Recognition of an EthD domain-containing protein by a nanobody

A helical protein surface that mixes nonpolar side chains with charges of both signs poses a double problem. A binder must fit closely enough to displace water from the nonpolar groups, while leaving each charge either solvated or suitably paired. The site considered here, on an EthD domain-containing protein, is such a surface, and the binder is a nanobody with three recognition loops, CDR1, CDR2 and CDR3.

Target sequence: MVKFTILLRKRADLSHDEFVTYHKTKHAPLFISLPEVQQHVRRYVQCHSLPIALPGMPPQAYDGITELWFDNEAAMGQVFMSERYLALVRPDEAKFLDMGGCGFLVCSENPVL

Starting nanobody: EVQLVESGGGLVQAGGSLRLSCAASGFTSDILYTDWYRQAPGKQRVVVASINDDGNTYYSNSVKGRFTISRDNAKNTVYLQMNSLKPEDTAVYYCAAHVAGSRPGDYPEYWGQGTQVTVSS

Backbone model:
């Protein structure tokens, strides 16, 4: 099991609510509707920042997180190297993301609780 | 709750052209992207082209450079312009619409009945 995590920064010209709405109601449906996504993605979770300021902490660095689970690296490649994904879904990311401000991790999980 | 009707199929000589149409009706604003598939005799359906809501396109390697998918939003119609046709392009062509359903996690597909394309040598 491998987990793909994207640290999301929204476009500066979108409000937080516009970013969340687009991510939930436009981008997610487009991504999920691809057959290769349905075949290989085991879990998909979107996280969106809450308007919480913690005393002594800097402002939150990101607007959200995308988490995707795959059985293995080969399954992950079947999605992210897919020509349909690259043609139909990747261009949609620019509609709501600051592409240069996003980061990613490919990781394993260690459940502690 | 989306209905699709294909048209424009027929018999054409190799090297010729056809334009297929896929007219959508019903709740067309919920369509996320539209595909053209084809099914040759005795073969599985395979995707040949796709177009999303923003006009981004995908083409399979077998048709790239010969086929062009496009959309006319005023008519709720997706087209497949097929040029330089080969006998290997002979198939029933289907359009499929991928729709955001009314429930979370519900992304139904709607299919037309298909249109026959026959390319003679």
């Amino acid at each position: 099991m491998v987990k793909f995590t994207i640290l999301l920064r929204k476009r500066a010209d979108l409000s937080h609510d516009e970013f969340v709405t687009y991510h939930k109601t436009k981008h997610a449906p487009l991504f999920i509707s691809l057959p290769e996504v349905q075949q290989h993605v085991r879990r998909y979770v979107q996280c969106h920042s809450l308007p919480i300021a913690l005393p002594g902490m800097p402002p939150q660095a990101y607007d959200g997180i995308t988490e995707l689970w795959f059985d293995n690296e080969a399954a992950m490649g079947q999605v992210f190297m897919s020509e349909r994904y690259l043609a139909l879904v990747r261009p949609d990311e620019a509609k709501f993301l600051d592409m240069g401000g996003c980061g990613f991790l490919v990781c394993s999980e260690n459940p502690v609780l | 709750e989306v209905q699709l009707v294909e048209s424009g199929g027929g018999l054409v000589q190799a090297g010729g052209s056809l334009r297929l149409s896929c007219a959508a009706s019903g709740f067309t604003s919920d369509i996320l992207y539209t595909d053209w598939y084809r099914q040759a005799p005795g073969k599985q359906r395979v995707v040949v082209a796709s177009i999303n809501d923003d006009g981004n396109t995908y083409y399979s390697n077998s048709v790239k450079g010969r086929f062009t998918i496009s959309r006319d939003n005023a008519k709720n119609t997706v087209y497949l312009q097929m040029n330089s046709l080969k006998p290997e392009d002979t198939a029933v062509y289907y359009c499929a619409a991928h729709v955001a359903g009314s429930r979370p996690g519900d992304y139904p597909e709607y299919w037309g009945q298909g249109t026959q394309v026959t390319v003679s040598s």

Residues are numbered sequentially along each chain, without an antibody numbering scheme. Every structure and every effect on binding described here is computed, not measured.

In the starting model, the nanobody's CDR1 lies against target Pro29, Ser33, Leu34 and Leu88. CDR2 meets target residues from Glu83 to Lys95, and CDR3 reaches target Pro29 and Ile32. Each trial makes substitutions in the best nanobody so far, called the reference, and is compared with it.

1. Leu32Tyr + Tyr58Glu changes a CDR1 leucine that rests on target Pro29 and a CDR2 tyrosine that lies against target Glu83 and Arg84. The pair is predicted to impair binding severely and is discarded. The variant cannot be placed reliably on the target. A carboxylate near Glu83 may be repelled, or the larger ring may crowd Pro29, but the two effects cannot be separated.

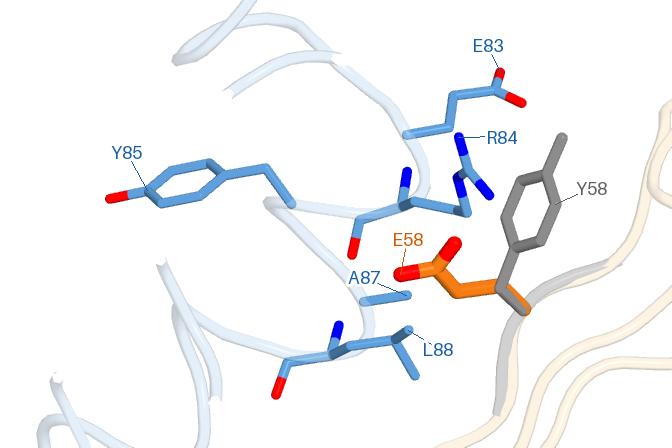
Tyr58Glu is overlaid on the reference pose, with the old side chain gray, the new one orange, and target Glu83, Arg84, Tyr85, Ala87 and Leu88 blue. Dashes in these pictures mark polar contacts in a single prediction; the text goes by what most predictions agree on, which may be fewer bonds.

2. Tyr59Ile replaces a CDR2 residue that only grazes target Glu83. Predicted binding is essentially unchanged, and the reference stays. The isoleucine has no lasting contact, while binder Tyr58 and Asn61 gain hydrogen bonds to Glu83. The ring at position 59 appears dispensable.

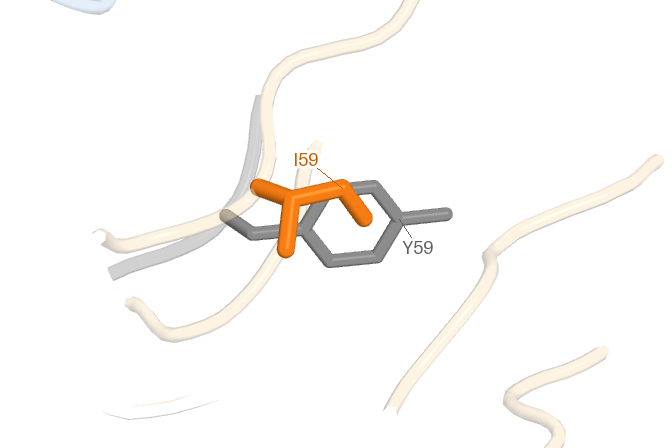
Tyr59Ile is shown with no target residue near enough to draw.

3. Asn52Trp + Thr57Val alters two CDR2 residues. Asn52 contacts target Leu88 and hydrogen-bonds to its backbone, while Thr57 brushes target Ala87 and Leu88. The variant is predicted to bind far more weakly and is dropped. No dependable bound structure emerges. The bulky indole plausibly lacks room beside Leu88, although the valine may contribute.

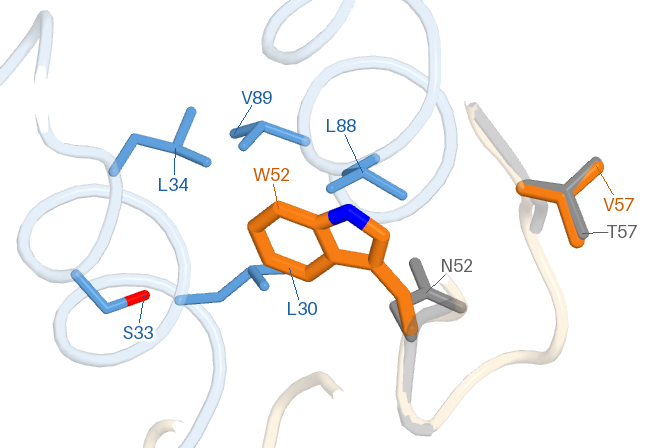
Asn52Trp + Thr57Val is overlaid on the reference pose near target Leu30, Ser33, Leu34, Leu88 and Val89.

4. Thr57Met lengthens the CDR2 side chain that skims target Ala87 and Leu88. The prediction is for about the same binding, so threonine remains. Methionine touches the same residues just as lightly, which suggests that this position lies at the rim of the interface.

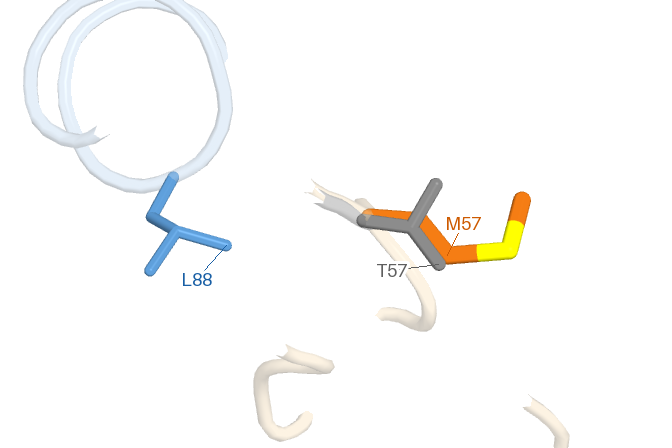
Thr57Met is shown beside target Leu88.

5. Asn52Thr removes the amide that hydrogen-bonds to the backbone of target Leu88. This substitution is predicted to improve binding, and the variant becomes the reference. Threonine still rests on Leu88, without the hydrogen bond. In CDR3, Pro104 and the Gly105 backbone engage target Gln38, while Tyr107 leaves target Pro29 and Ile32. A shorter, less polar side chain may suit the neighbouring leucine better, since an amide is costly to strip of water.

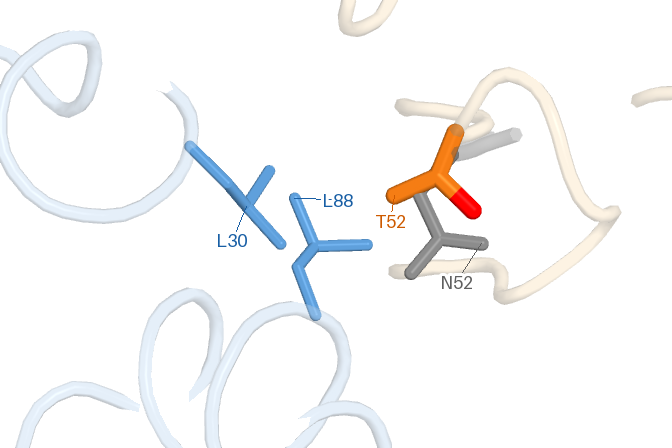
Asn52Thr is shown with target Leu30 and Leu88.

6. Asp54Trp replaces a CDR2 carboxylate that forms a salt bridge with target Lys95 but also lies near the like charge of target Asp92. Binding is predicted to be greatly impaired, and aspartate stays. The model settles on no trustworthy arrangement. Loss of the ion pair and the added bulk are both plausible causes.

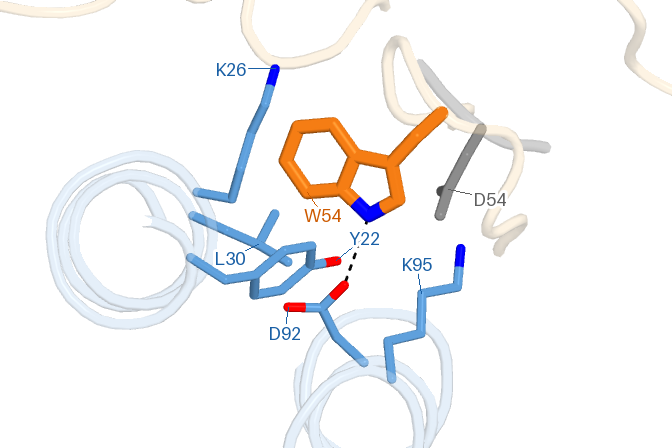
Asp54Trp is shown among target Tyr22, Lys26, Leu30, Asp92 and Lys95.

7. Ser29Phe + Ala100Pro changes residues in CDR1 and CDR3, neither in regular contact with the target. The variant is predicted to bind more tightly, and both substitutions enter the reference. Binder Phe29 makes no stable contact, while Pro100 lightly meets target Pro29. Binder Tyr107 regains target Ile32, and binder Pro104 and Gly105 release target Gln38. Proline may stiffen CDR3 in a useful shape, but neither substitution can be credited alone.

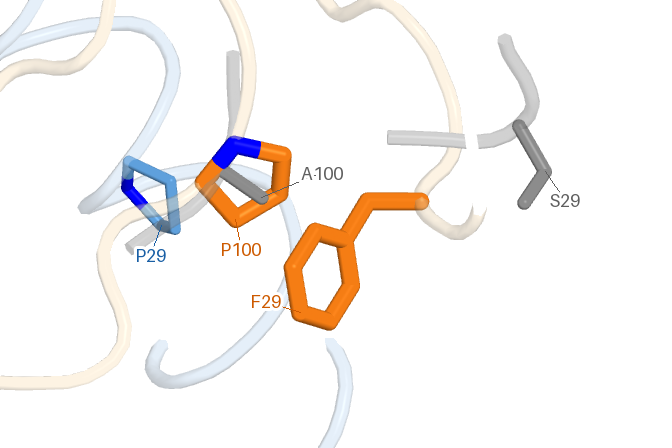
Ser29Phe + Ala100Pro is shown with target Pro29.

8. Val99Thr puts a hydroxyl in place of a methyl group at a CDR3 position with no persistent target contact. It is predicted to impair binding and is not kept. Threonine also finds no partner on the target, although the binder's Gly105 backbone recovers its hydrogen bond to target Gln38. The contacts do not explain the loss.

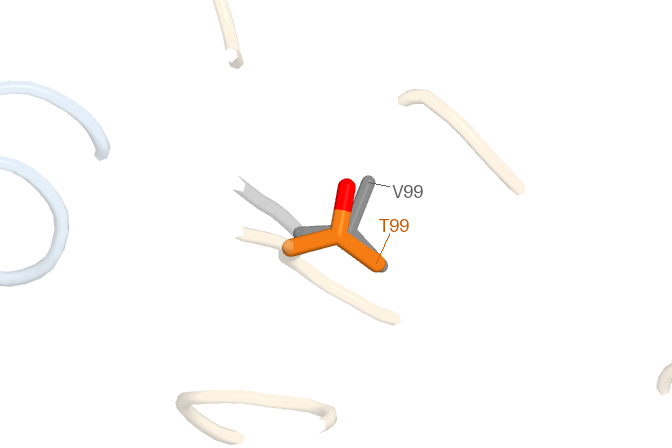
Val99Thr is shown with no target residue within drawing range.

9. Asp54Asn neutralizes, with little change in size, the side chain that pairs with target Lys95 near target Asp92. The variant is predicted to bind more weakly, and the reference stands. Asparagine hydrogen-bonds to target Tyr22 and Asp92. Elsewhere, binder Thr52 reaches target Leu30, binder Tyr58 hydrogen-bonds to target Glu83, and binder Tyr107 moves from target Gln38 to Pro29. These new contacts apparently fail to repay the lost salt bridge, implying that the charge itself matters.

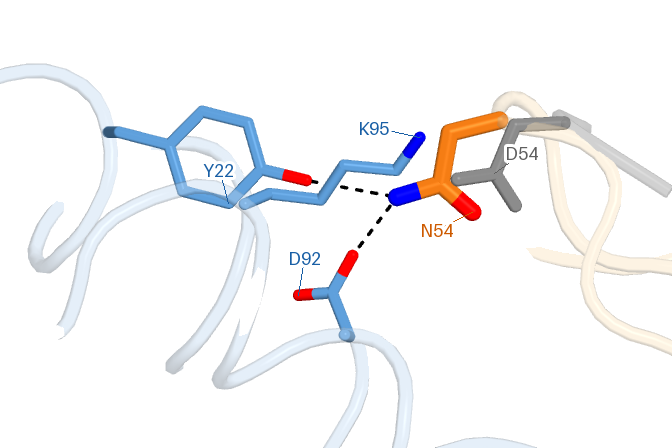
Asp54Asn is shown with target Tyr22, Asp92 and Lys95.

10. Thr52Asn + Pro100Val replaces the threonine against target Leu88 and the proline at the edge of target Pro29. Together they are predicted to impair binding, and neither is retained. Asn52 restores its hydrogen bond to the Leu88 backbone, and binder Val100 and Tyr107 settle against Pro29. Binder Tyr58 loses Leu88, and Tyr107 loses target Gln38. The result agrees with trial 5, though removing the proline may also have a cost.

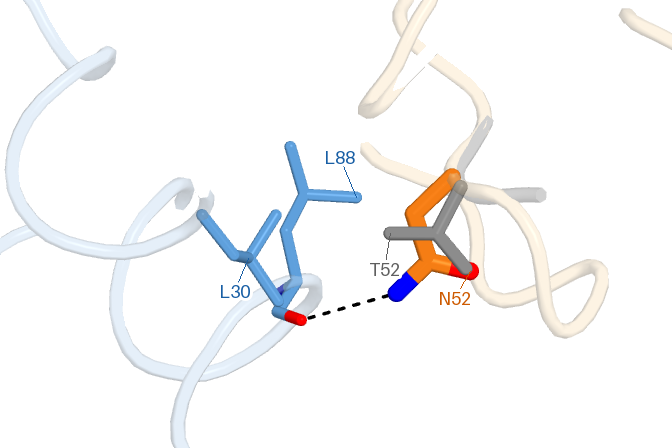
Thr52Asn is shown with target Leu30 and Leu88.

11. Asn56Ser shortens a CDR2 side chain that lies against target Pro91. Weaker binding is predicted, so asparagine is kept. Serine contacts target Leu88 instead, and binder Tyr107 loses target Ile32. The longer, flat amide probably covers the proline ring in a way that serine cannot.

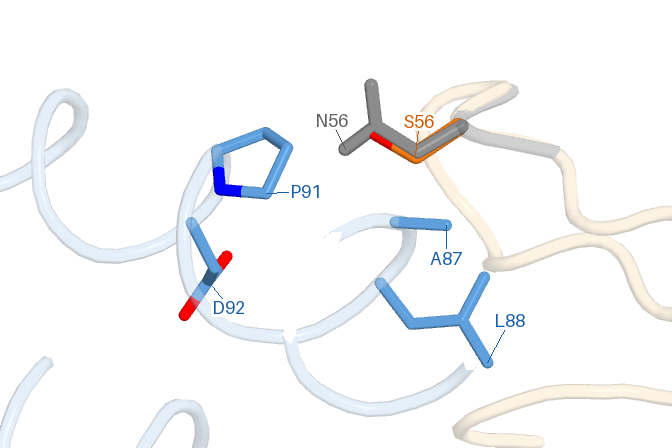
Asn56Ser is shown with target Ala87, Leu88, Pro91 and Asp92.

12. Thr52Ala trims the side chain resting on target Leu88 to a methyl group. The variant is predicted to bind more tightly and becomes the reference. Alanine only grazes Leu88, and binder Asp54 now lies against target Lys95 as well as pairing with its charge. Binder Ser50 and Tyr58 ease away from Leu88, and binder Tyr107 from target Ile32. A small residue here may let CDR2 seat its salt bridge better, a reading consistent with the order alanine, threonine, asparagine.

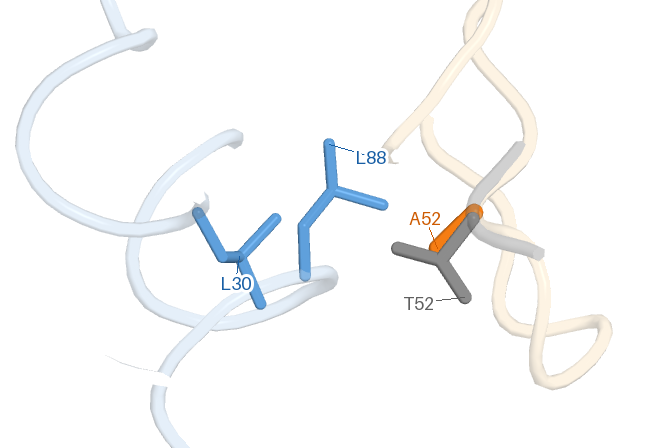
Thr52Ala is shown with target Leu30 and Leu88.

13. Asp53Trp replaces the CDR2 carboxylate that forms a salt bridge with target Lys26. It is predicted to impair binding severely and is rejected. No credible complex is obtained. The indole cannot form the ion pair and may also be too large for the space.

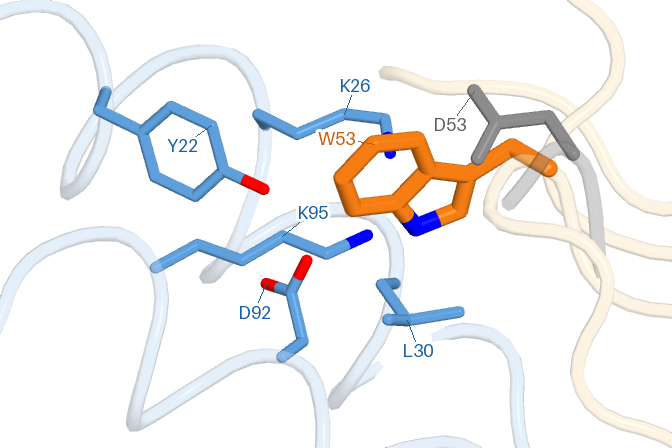
Asp53Trp is overlaid on the reference pose among target Tyr22, Lys26, Leu30, Asp92 and Lys95.

14. Tyr107Leu exchanges the CDR3 ring that rests on target Gln38 for a branched aliphatic group. The variant is predicted to bind much more weakly, and tyrosine stays. Leucine touches target Ile32, Ser33 and Gln38, so a wider spread of contacts is no guarantee of a better fit. The flat ring or its polar hydroxyl may suit this partly polar patch, although the contacts alone do not show why.

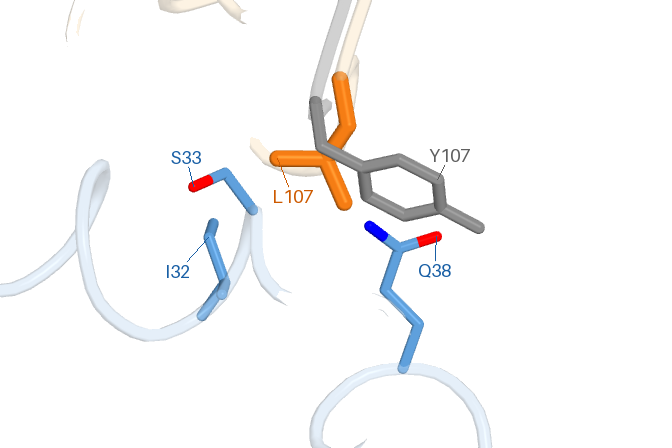
Tyr107Leu is shown with target Ile32, Ser33 and Gln38.

15. Ser50Arg places a long cationic side chain where a CDR2 serine lightly touches target Arg84 and Leu88. A large loss of binding is predicted, leaving the reference unchanged. The variant has no well-defined position on the target. Crowding and repulsion from Arg84 are both likely.

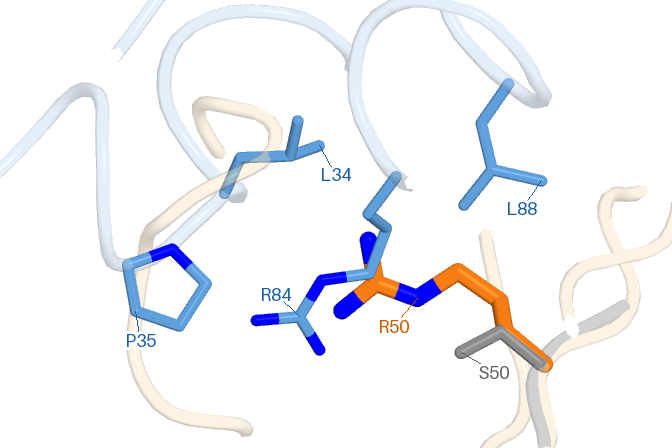
Ser50Arg is overlaid on the reference pose near target Leu34, Pro35, Arg84 and Leu88.

16. Asp54Tyr puts a phenol in place of the carboxylate that now both touches and pairs with target Lys95. The substitution is predicted to impair binding greatly and is set aside. As with tryptophan, no reliable complex results. Since asparagine is less damaging in an earlier reference, bulk probably adds to the cost of losing the charge.

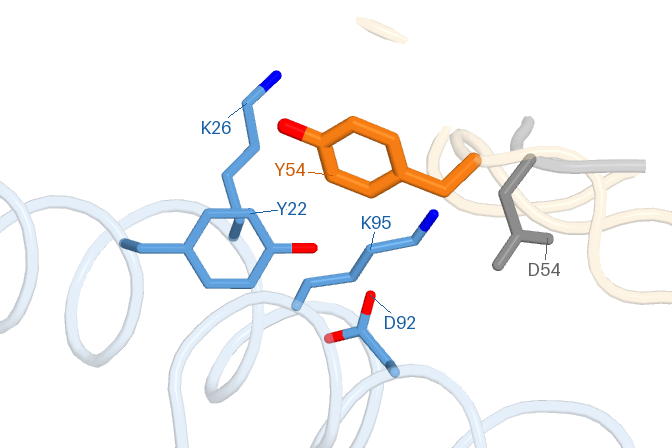
Asp54Tyr is shown with target Tyr22, Lys26, Asp92 and Lys95.

17. Asp53Gly removes the side chain paired with target Lys26. This variant is predicted to bind far more weakly and is not carried forward. Glycine makes no sustained contact, and binder Leu32 loses target Leu30. Binder Tyr107 shifts from target Gln38 to Pro29 and Ile32, while binder Tyr58 gains a hydrogen bond to target Glu83. Because both a large and a minimal replacement fare badly, the salt bridge is the likely common factor, though glycine may also loosen the loop.

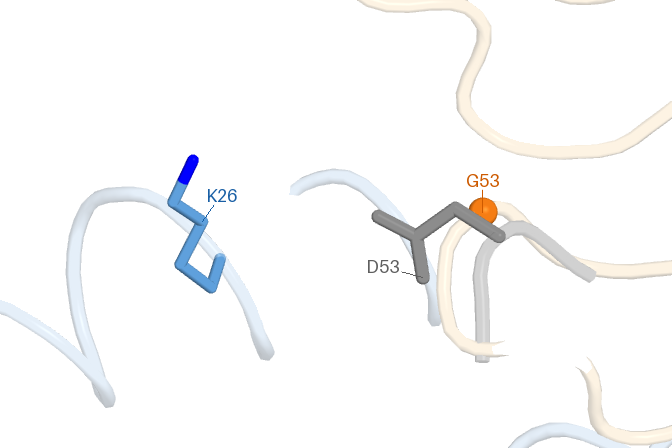
Asp53Gly is shown with target Lys26.

18. Asp54Tyr + Asp106Met changes the partner of target Lys95 and a CDR3 aspartate that brushes target Ile32. Binding is predicted to be much weaker, and both aspartates remain. The bound arrangement is uncertain. Asp54Tyr alone suffices for such a loss in trial 16, so little can be inferred about the methionine except that it offers no rescue.

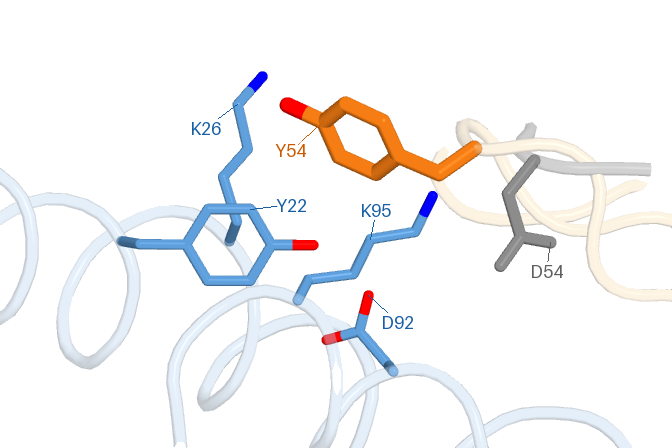
Asp54Tyr is shown amid target Tyr22, Lys26, Asp92 and Lys95.

19. Tyr107Gln puts a flexible amide in place of the ring against target Gln38. It is predicted to impair binding, and the reference is retained. Glutamine touches target Ile32, Ser33 and Gln38, as leucine does, but with a smaller penalty. Polarity may therefore supply part of what tyrosine offers, with the ring providing the rest.

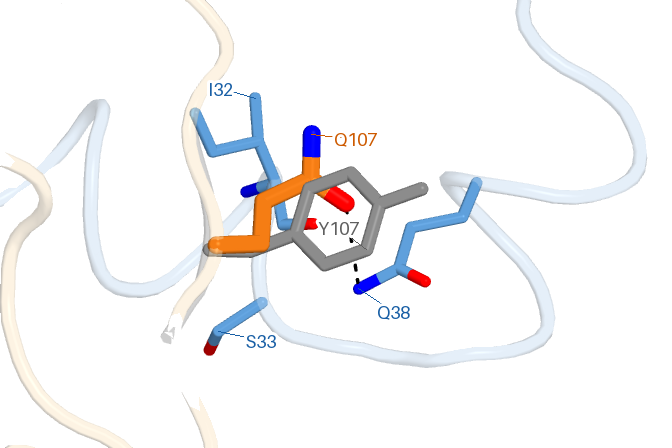
Tyr107Gln is shown with target Ile32, Ser33 and Gln38.

The best design is the reference established in trial 12. It carries Ser29Phe + Asn52Ala + Ala100Pro relative to the start, is predicted to bind far more tightly, and has a confidently modelled interface.

Final nanobody: EVQLVESGGGLVQAGGSLRLSCAASGFTFDILYTDWYRQAPGKQRVVVASIADDGNTYYSNSVKGRFTISRDNAKNTVYLQMNSLKPEDTAVYYCAAHVPGSRPGDYPEYWGQGTQVTVSS

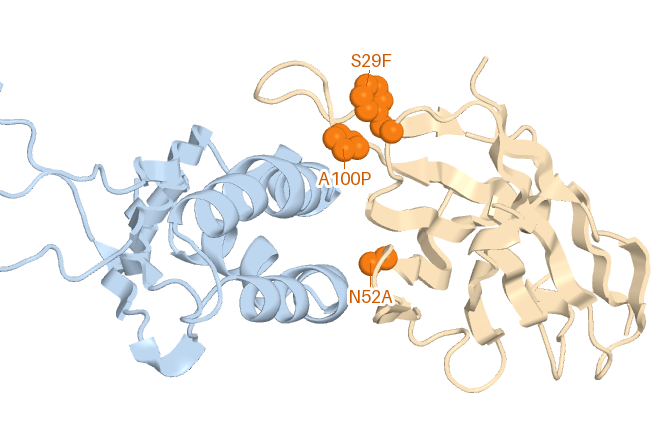
The whole final complex is shown with the target pale blue, the binder pale orange, and the side chains that differ from the start as orange spheres.

For this target, the predictions favor a binder that meets the basic residues with carboxylates: Asp53 for target Lys26, and Asp54 for target Lys95 despite the nearby target Asp92. They prefer asparagine to serine at binder position 56, against target Pro91, and tyrosine to leucine or glutamine at position 107, against target Gln38. Position 52, beside target Leu88, does best with a small side chain, even at the price of a hydrogen bond. Binder Phe29 and Pro100 are supported as a pair.

The rest of the modelled interface is not tested residue by residue. Binder Leu32 covers target Pro29 and Leu30, and binder Tyr33 lies on target Ser33, Leu34 and Leu88 while hydrogen-bonding to the Ser33 backbone. Binder Asp35 pairs with target Arg84, and binder Tyr58 rests along target Glu83 and Arg84. Binder positions 57 and 59 tolerate methionine and isoleucine, respectively, without gain. The predictions disfavor threonine at position 99 and, much more strongly, arginine at 50, leucine at 107, and replacement of the aspartates at 53 or 54 by aromatic residues or, at 53, by glycine.